Biochemist: The target is copper resistance protein C from Dyella.

Target sequence: MSLRHHFGTFLIAAACTVASLSASAHAILIDSTPKLNDTVSAGHVDMVFTYNSKIDQHRSRIVLVKEDKSETVLTIAANNTKPNELDTHADLTPGTYTIRWQALALDGHITRGDVPFTVTP

Starting binder: NPYMEILEEVKAKVEVHEKEVAADASNPASPEEKDKRYDKIVELLFILDNILMDKNISARIRAMAEEYQDRIRALL

Folding the sequences together gives this model.
Amino acid sequence: MSLRHHFGTFLIAAACTVASLSASAHAILIDSTPKLNDTVSAGHVDMVFTYNSKIDQHRSRIVLVKEDKSETVLTIAANNTKPNELDTHADLTPGTYTIRWQALALDGHITRGDVPFTVTP
Amino acid sequence: NPYMEILEEVKAKVEVHEKEVAADASNPASPEEKDKRYDKIVELLFILDNILMDKNISARIRAMAEEYQDRIRALL
Repeated sequence: MSLRHHFGTFLIAAACTVASLSASAHAILIDSTPKLNDTVSAGHVDMVFTYNSKIDQHRSRIVLVKEDKSETVLTIAANNTKPNELDTHADLTPGTYTIRWQALALDGHITRGDVPFTVTP
Repeated sequence: NPYMEILEEVKAKVEVHEKEVAADASNPASPEEKDKRYDKIVELLFILDNILMDKNISARIRAMAEEYQDRIRALL
């Protein structure tokens, strides 16, 4: 626990390993479009990743992983009214894809996850 | 081990930033200089996070990456 946050992070939350390594200020994904294992139509796909806390939209990263394992870094749109979201888009042909996200919390902790989905004609 | 070369380079950069922050007390960086330093620090955090995503790294590599992240976060 860094001294910068030493009293703000000593609260203990129960439960799930919220998986994410602790009850500190880590950003946890609470909703996404596409959802885990969704099927969406080919063409322009708008994507939204929603977190339980504010994130650094400028410095967070969203990577599209294609079926052949090639990767494309997606551009994140600024969203001043919803500082807990990452908004992006891509033009997609049919296939299987995975979004690999890395969310930078304002205290410098990075959380990460994958959202696989399918695109159909 | 290619991670060791990366970690050695990151360690050197962490030490530079630690000295920069310590020097602020007697010679404060400008707001613009601090913002650029913040961007460099965040880049180091992501480099280290990418190493930590590899589930197969040795305990030594993991401990080094975690230590360097802790040290650099303390500078934010």

All structures and binding effects discussed here are predicted by computation, and none is measured.

With the starting binder as the template, what does p.Asp49Val do?

Structural biologist: Binder Asp49, on helix 2, forms a salt bridge with target Arg112, hydrogen-bonds to Gln102 and rests against Ile110. The replacement is expected to reduce affinity sharply. No reliable pose emerges, but valine cannot make those polar contacts, which may explain the loss.

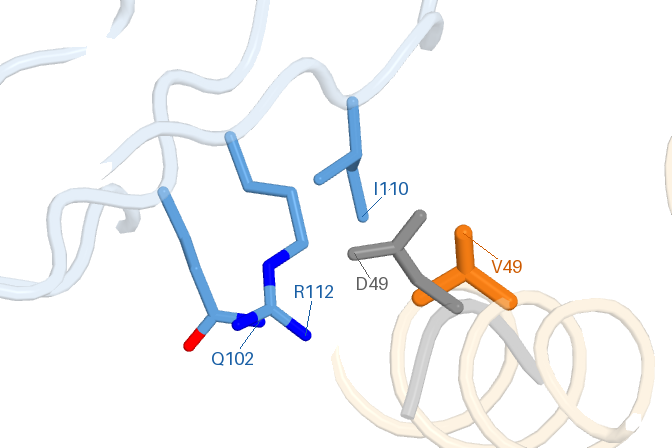
Binder p.Asp49Val, old side chain gray and new orange, with target Gln102, Ile110 and Arg112 in blue. Each close-up shows one of several predicted models, with close polar atoms joined by dashes; the discussion ignores those that don't recur across predictions.

Biochemist: What about p.Val42Thr with p.Asp49Gln?

Structural biologist: Val42 touches target Arg59 and Leu104, while Asp49 pairs with Arg112. A large drop in affinity is expected. The binding geometry is uncertain, and either the added polarity at 42 or the lost charge at 49 could be responsible.

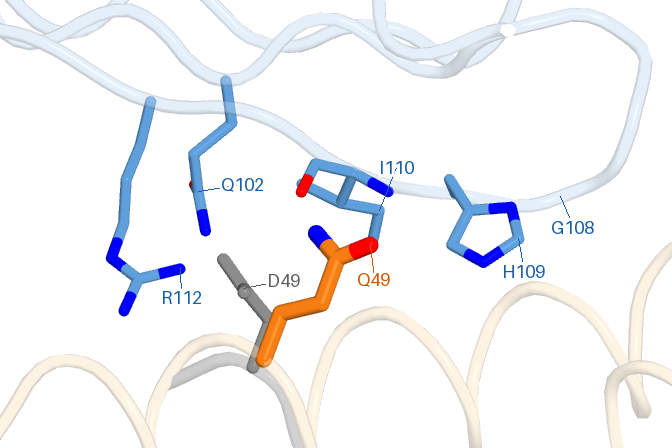
Binder p.Asp49Gln, overlaid on the template's pose, near target Gln102, Ile110 and Arg112.

Biochemist: And p.Val42Tyr with p.Met53Gln?

Structural biologist: Val42 lies against target Arg59 and Leu104, and Met53 against Arg112. This mutant is expected to reduce affinity. Both new residues keep those partners, but the binder shifts, losing its Tyr38 contact with target Arg59, its Phe46 contact with Arg61 and its Asp49 hydrogen bond to Gln102. Tyrosine's bulk may force the movement.

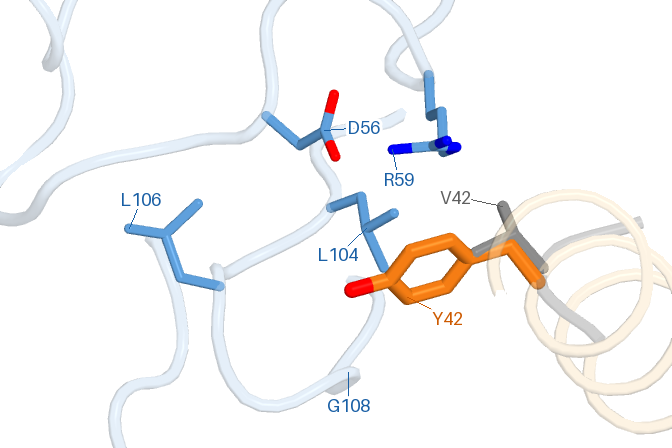
Binder p.Val42Tyr beside target Arg59 and Leu104.

Biochemist: How about p.Phe46Tyr with p.Asn50Asp?

Structural biologist: Phe46 sits on the target's strands, against Arg61, Gln102, Leu104 and Ile110, and Asn50 hydrogen-bonds to Gln102. The pair is expected to enhance affinity, so this mutant becomes the template. Tyr46 gives up Leu104 but hydrogen-bonds to the target's Arg59 backbone, while Asp50 forms a salt bridge with Arg112. Either gain, or both, could outweigh the loss of binder Asp49's bond to Gln102.

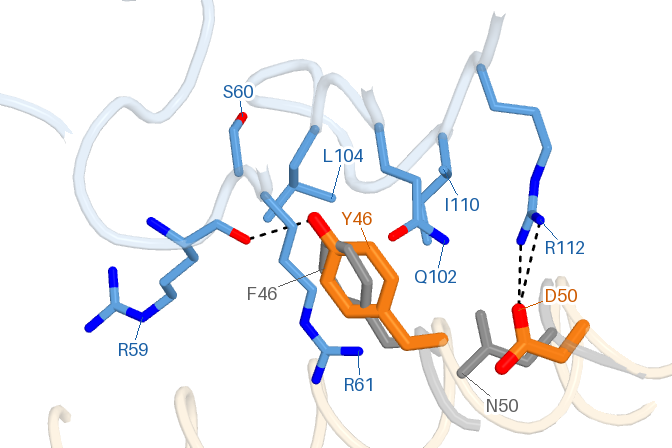
Binder p.Phe46Tyr and p.Asn50Asp with target Arg59, Arg61, Gln102 and Arg112.

Biochemist: What does p.Glu43Trp do on that template?

Structural biologist: Here Glu43, on helix 2, has no lasting target contact. Affinity is expected to fall. Tryptophan finds no steady partner either, and binder Met53 loses touch with target Arg112. Removing negative charge near an arginine-rich surface may matter, but the contacts give no clear explanation.

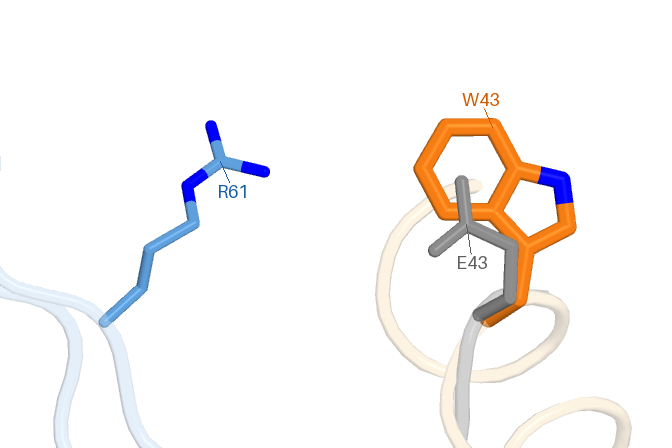
Binder p.Glu43Trp near target Arg61.

Biochemist: And p.Asp35Thr with p.Leu45Met?

Structural biologist: On helix 2, Asp35 forms a salt bridge with target Arg59, and Leu45 covers Gly108. Together the replacements are expected to reduce affinity greatly. Thr35 only grazes Arg59, and Met45 moves to target Ile110. Binder Tyr46 gains contact with Arg59 and Asp49 bonds to Gln102 again, but Asp50 loses its bridge to Arg112. The lost charge pairs probably dominate.

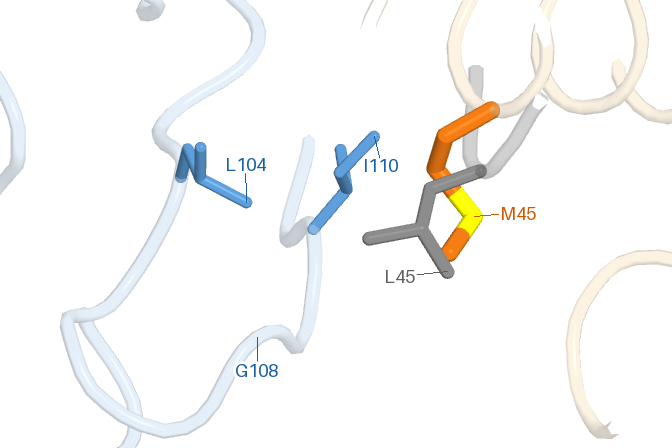
Binder p.Leu45Met with target Leu104, Gly108 and Ile110.

Biochemist: What about p.Tyr46Asn with p.Leu76Met?

Structural biologist: Tyr46 bonds to the target's Arg59 backbone and contacts Arg61, Gln102 and Ile110, while the binder's terminal Leu76 brushes Asp107 and Gly108. Much lower affinity is expected. Asn46 makes only a hydrogen bond to Gln102, and Met76 settles on Gly108. Losing the ring's broad contact is the likelier cause.

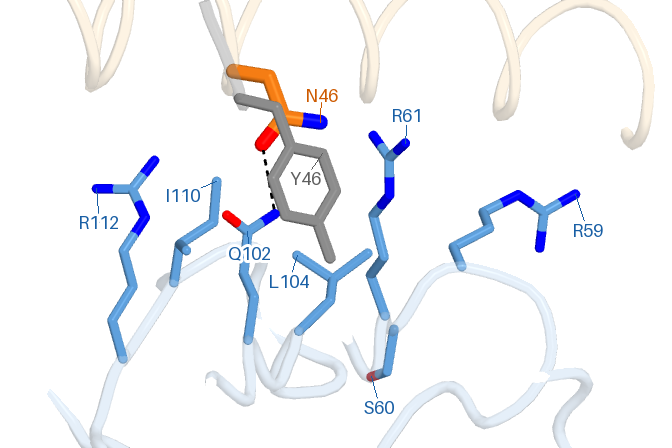
Binder p.Tyr46Asn among target Arg59, Arg61, Gln102 and Ile110.

Biochemist: How does p.Asp49Trp fare?

Structural biologist: In this template, Asp49 touches target Ile110 and pairs with Arg112. Tryptophan is expected to reduce affinity severely. The mutant has no dependable pose; plausibly the large ring crowds the site as well as removing the charge.

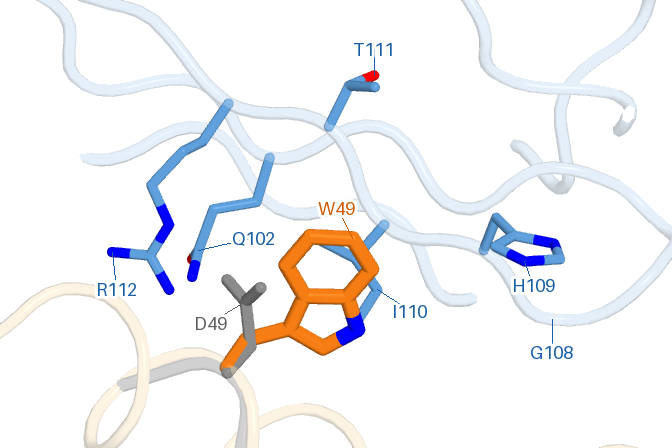
Binder p.Asp49Trp, overlaid on the template's pose, near target Gln102, Ile110 and Arg112.

Biochemist: And p.Asp49Ser with p.Met53Glu?

Structural biologist: Asp49 meets target Ile110 and Arg112, and Met53 leans on that same arginine. Expected affinity is essentially unchanged, and the template stays. Ser49 hydrogen-bonds to Arg112, with Glu53 lying against it. That bond and the new acid nearby may make up for the missing salt bridge.

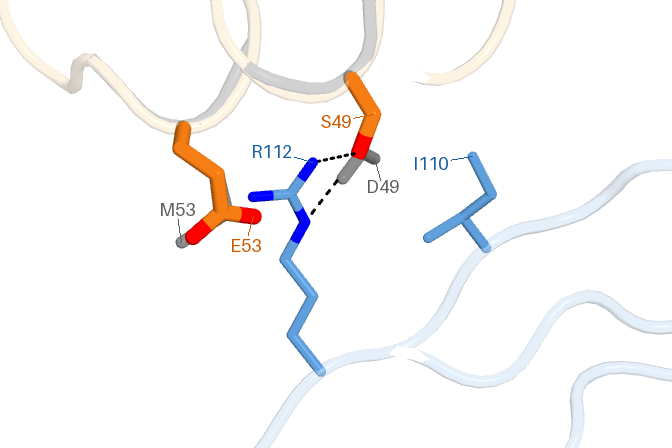
Binder p.Asp49Ser and p.Met53Glu, with the template overlaid on the new pose, beside target Ile110 and Arg112.

Biochemist: What of p.Asp49Asn with p.Asp70Glu?

Structural biologist: Asp49 engages target Ile110 and Arg112, whereas Asp70, on helix 3, has no stable target partner. This pair is expected to reduce affinity. Asn49 keeps Ile110 but loses the salt bridge, and Glu70 gains no contact, which points toward the lost charge at 49.

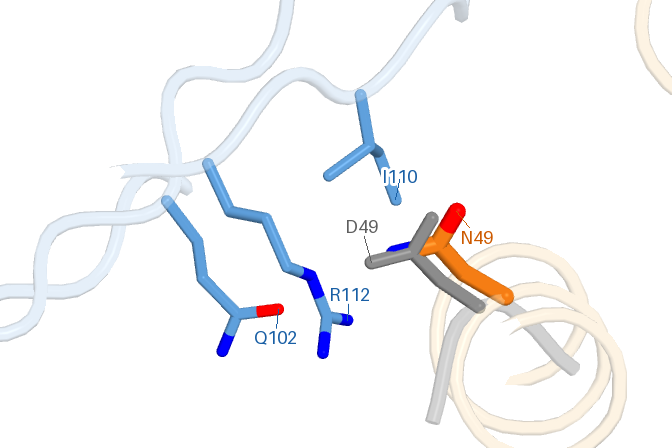
Binder p.Asp49Asn with target Gln102, Ile110 and Arg112.

Biochemist: What happens with p.Arg73Thr?

Structural biologist: Arg73 reaches from helix 3 to target Gly108 and His109, hydrogen-bonding to the latter. A steep reduction in affinity is expected. Thr73 scarcely reaches Gly108, although binder Tyr46 gains contact with Arg59 and Asp49 bonds to Gln102. Threonine seems too short to secure this edge of the site.

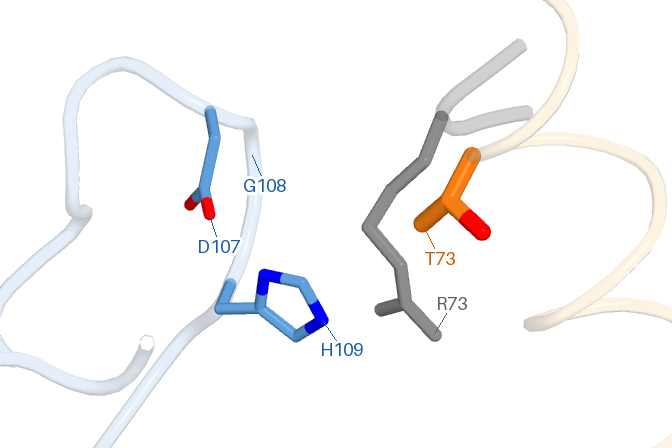
Binder p.Arg73Thr beside target Asp107, Gly108 and His109.

Biochemist: And p.Tyr46Arg?

Structural biologist: Tyr46 spans target Arg61, Gln102 and Ile110 and bonds to the Arg59 backbone. The replacement is expected to reduce affinity. Arg46 keeps the backbone bond and adds one to Gln102, but loses Ile110 and brings positive charge close to Arg61. Repulsion and poorer packing probably both contribute.

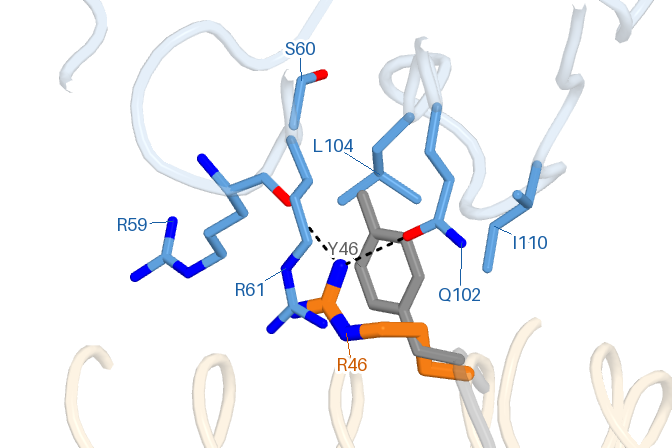
Binder p.Tyr46Arg among target Arg59, Arg61, Gln102 and Ile110.

Biochemist: How about p.Tyr46Phe with p.Met53Glu?

Structural biologist: Tyr46 has those same contacts, and Met53 rests on target Arg112. Little change in affinity is expected, so the template is kept. Phe46 preserves the ring's packing without the backbone bond, while Glu53 adds a salt bridge to Arg112. These effects may cancel, or both may be small.

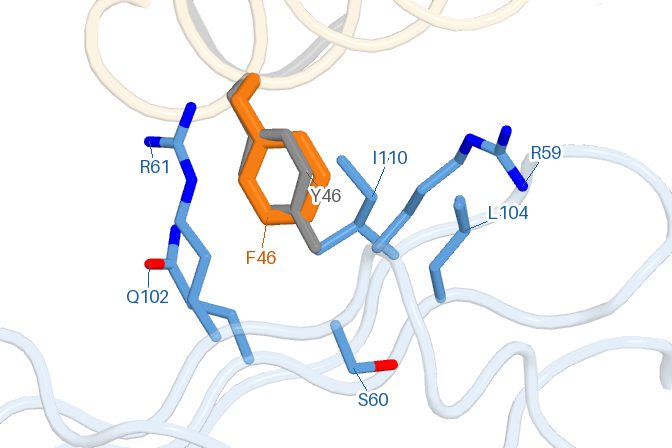
Binder p.Tyr46Phe with target Arg59, Arg61, Gln102 and Ile110.

Biochemist: And p.Asp35Leu with p.Asp49Asn?

Structural biologist: These aspartates pair with target Arg59 and Arg112, respectively. The mutant is expected to reduce affinity drastically. It cannot be placed with confidence, but removing acids toward both ends of the contact stretch plausibly loosens helix 2 from the target.

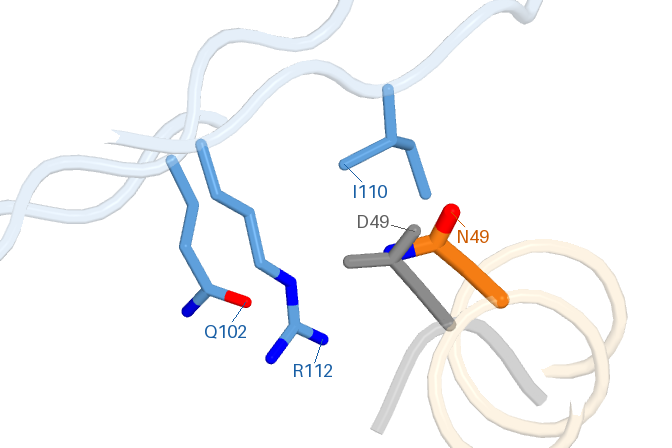
Binder p.Asp49Asn near target Gln102, Ile110 and Arg112.

Biochemist: What does p.Asp49Leu do?

Structural biologist: Asp49 contacts target Ile110 and balances the charge of Arg112. With leucine, expected affinity declines. Leu49 lies against both residues, suggesting that nonpolar contact fits here but cannot fully replace the salt bridge.

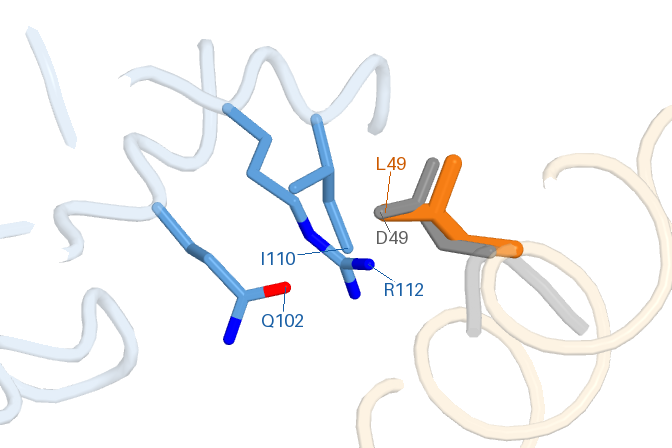
Binder p.Asp49Leu beside target Gln102, Ile110 and Arg112.

Biochemist: What about p.Tyr46Gln with p.Arg73Ala?

Structural biologist: Tyr46 engages target Arg59, Arg61, Gln102 and Ile110, and Arg73 holds Gly108 and His109. A major loss of affinity is expected. No trustworthy pose results, though losing both the ring and the long reach from helix 3 is a likely reason.

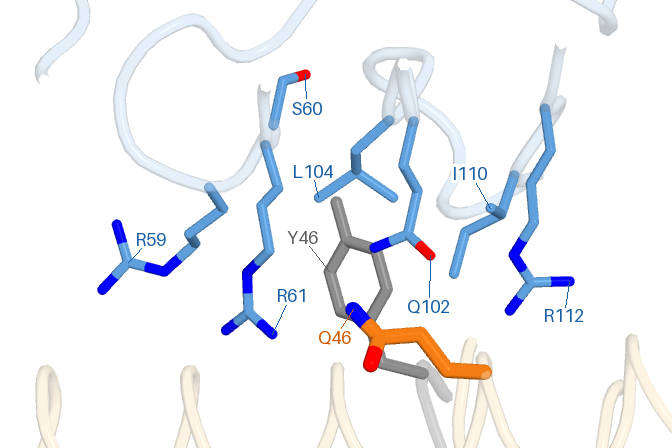
Binder p.Tyr46Gln with target Arg59, Arg61, Gln102 and Ile110.

Biochemist: And p.Tyr38Leu?

Structural biologist: Tyr38, on helix 2, leans on Arg59 in a target loop. Leucine is expected to enhance affinity, and this mutant becomes the template. Leu38 still touches Arg59, while binder Asp35 gains a backbone hydrogen bond with that residue and Asp39 bonds to target His58. The smaller side chain may let the helix sit more snugly against the loop.

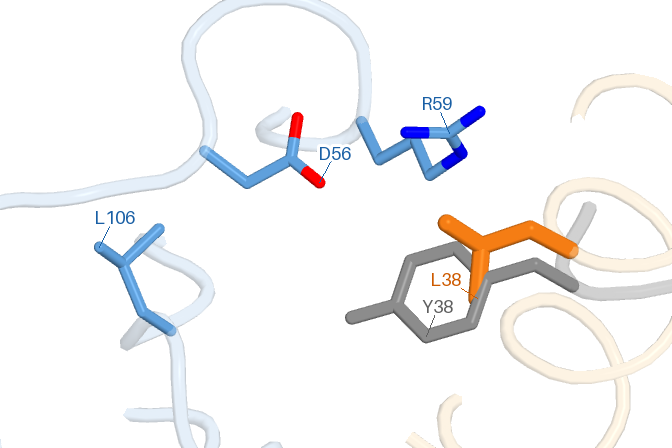
Binder p.Tyr38Leu near target Asp56, Arg59 and Leu106.

Biochemist: Which design comes out best overall?

Structural biologist: The one carrying p.Tyr38Leu, p.Phe46Tyr and p.Asn50Asp. Together they are expected to enhance affinity greatly over the start, and the interface is predicted with confidence.

Its sequence: NPYMEILEEVKAKVEVHEKEVAADASNPASPEEKDKRLDKIVELLYILDDILMDKNISARIRAMAEEYQDRIRALL

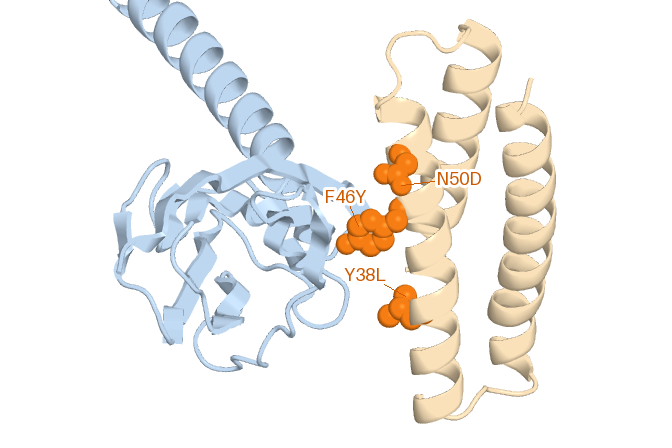
The final complex, target pale blue and binder pale orange, with side chains that differ from the start as orange spheres.

Biochemist: So what does this target want from a binder?

Structural biologist: The predictions favor an acidic helix facing the target's arginines: binder Asp35 and Asp39 at Arg59, Glu43 near Arg61, and Asp49 and Asp50 at Arg112. Serine at 49 is tolerated alongside glutamate at 53. Among the acids, they favor an aromatic ring at binder position 46 and modest nonpolar side chains, as in Leu38, Val42 and Leu45, though 42 and 45 change only in double mutants. From helix 3, they favor the long Arg73 reaching target Gly108 and His109.

They disfavor removing the binder's interface acids without compensation, placing hydrophobic residues at 49, putting an amide or a positive charge at 46, shortening 73, and adding bulky rings at 43 or, probably, 42.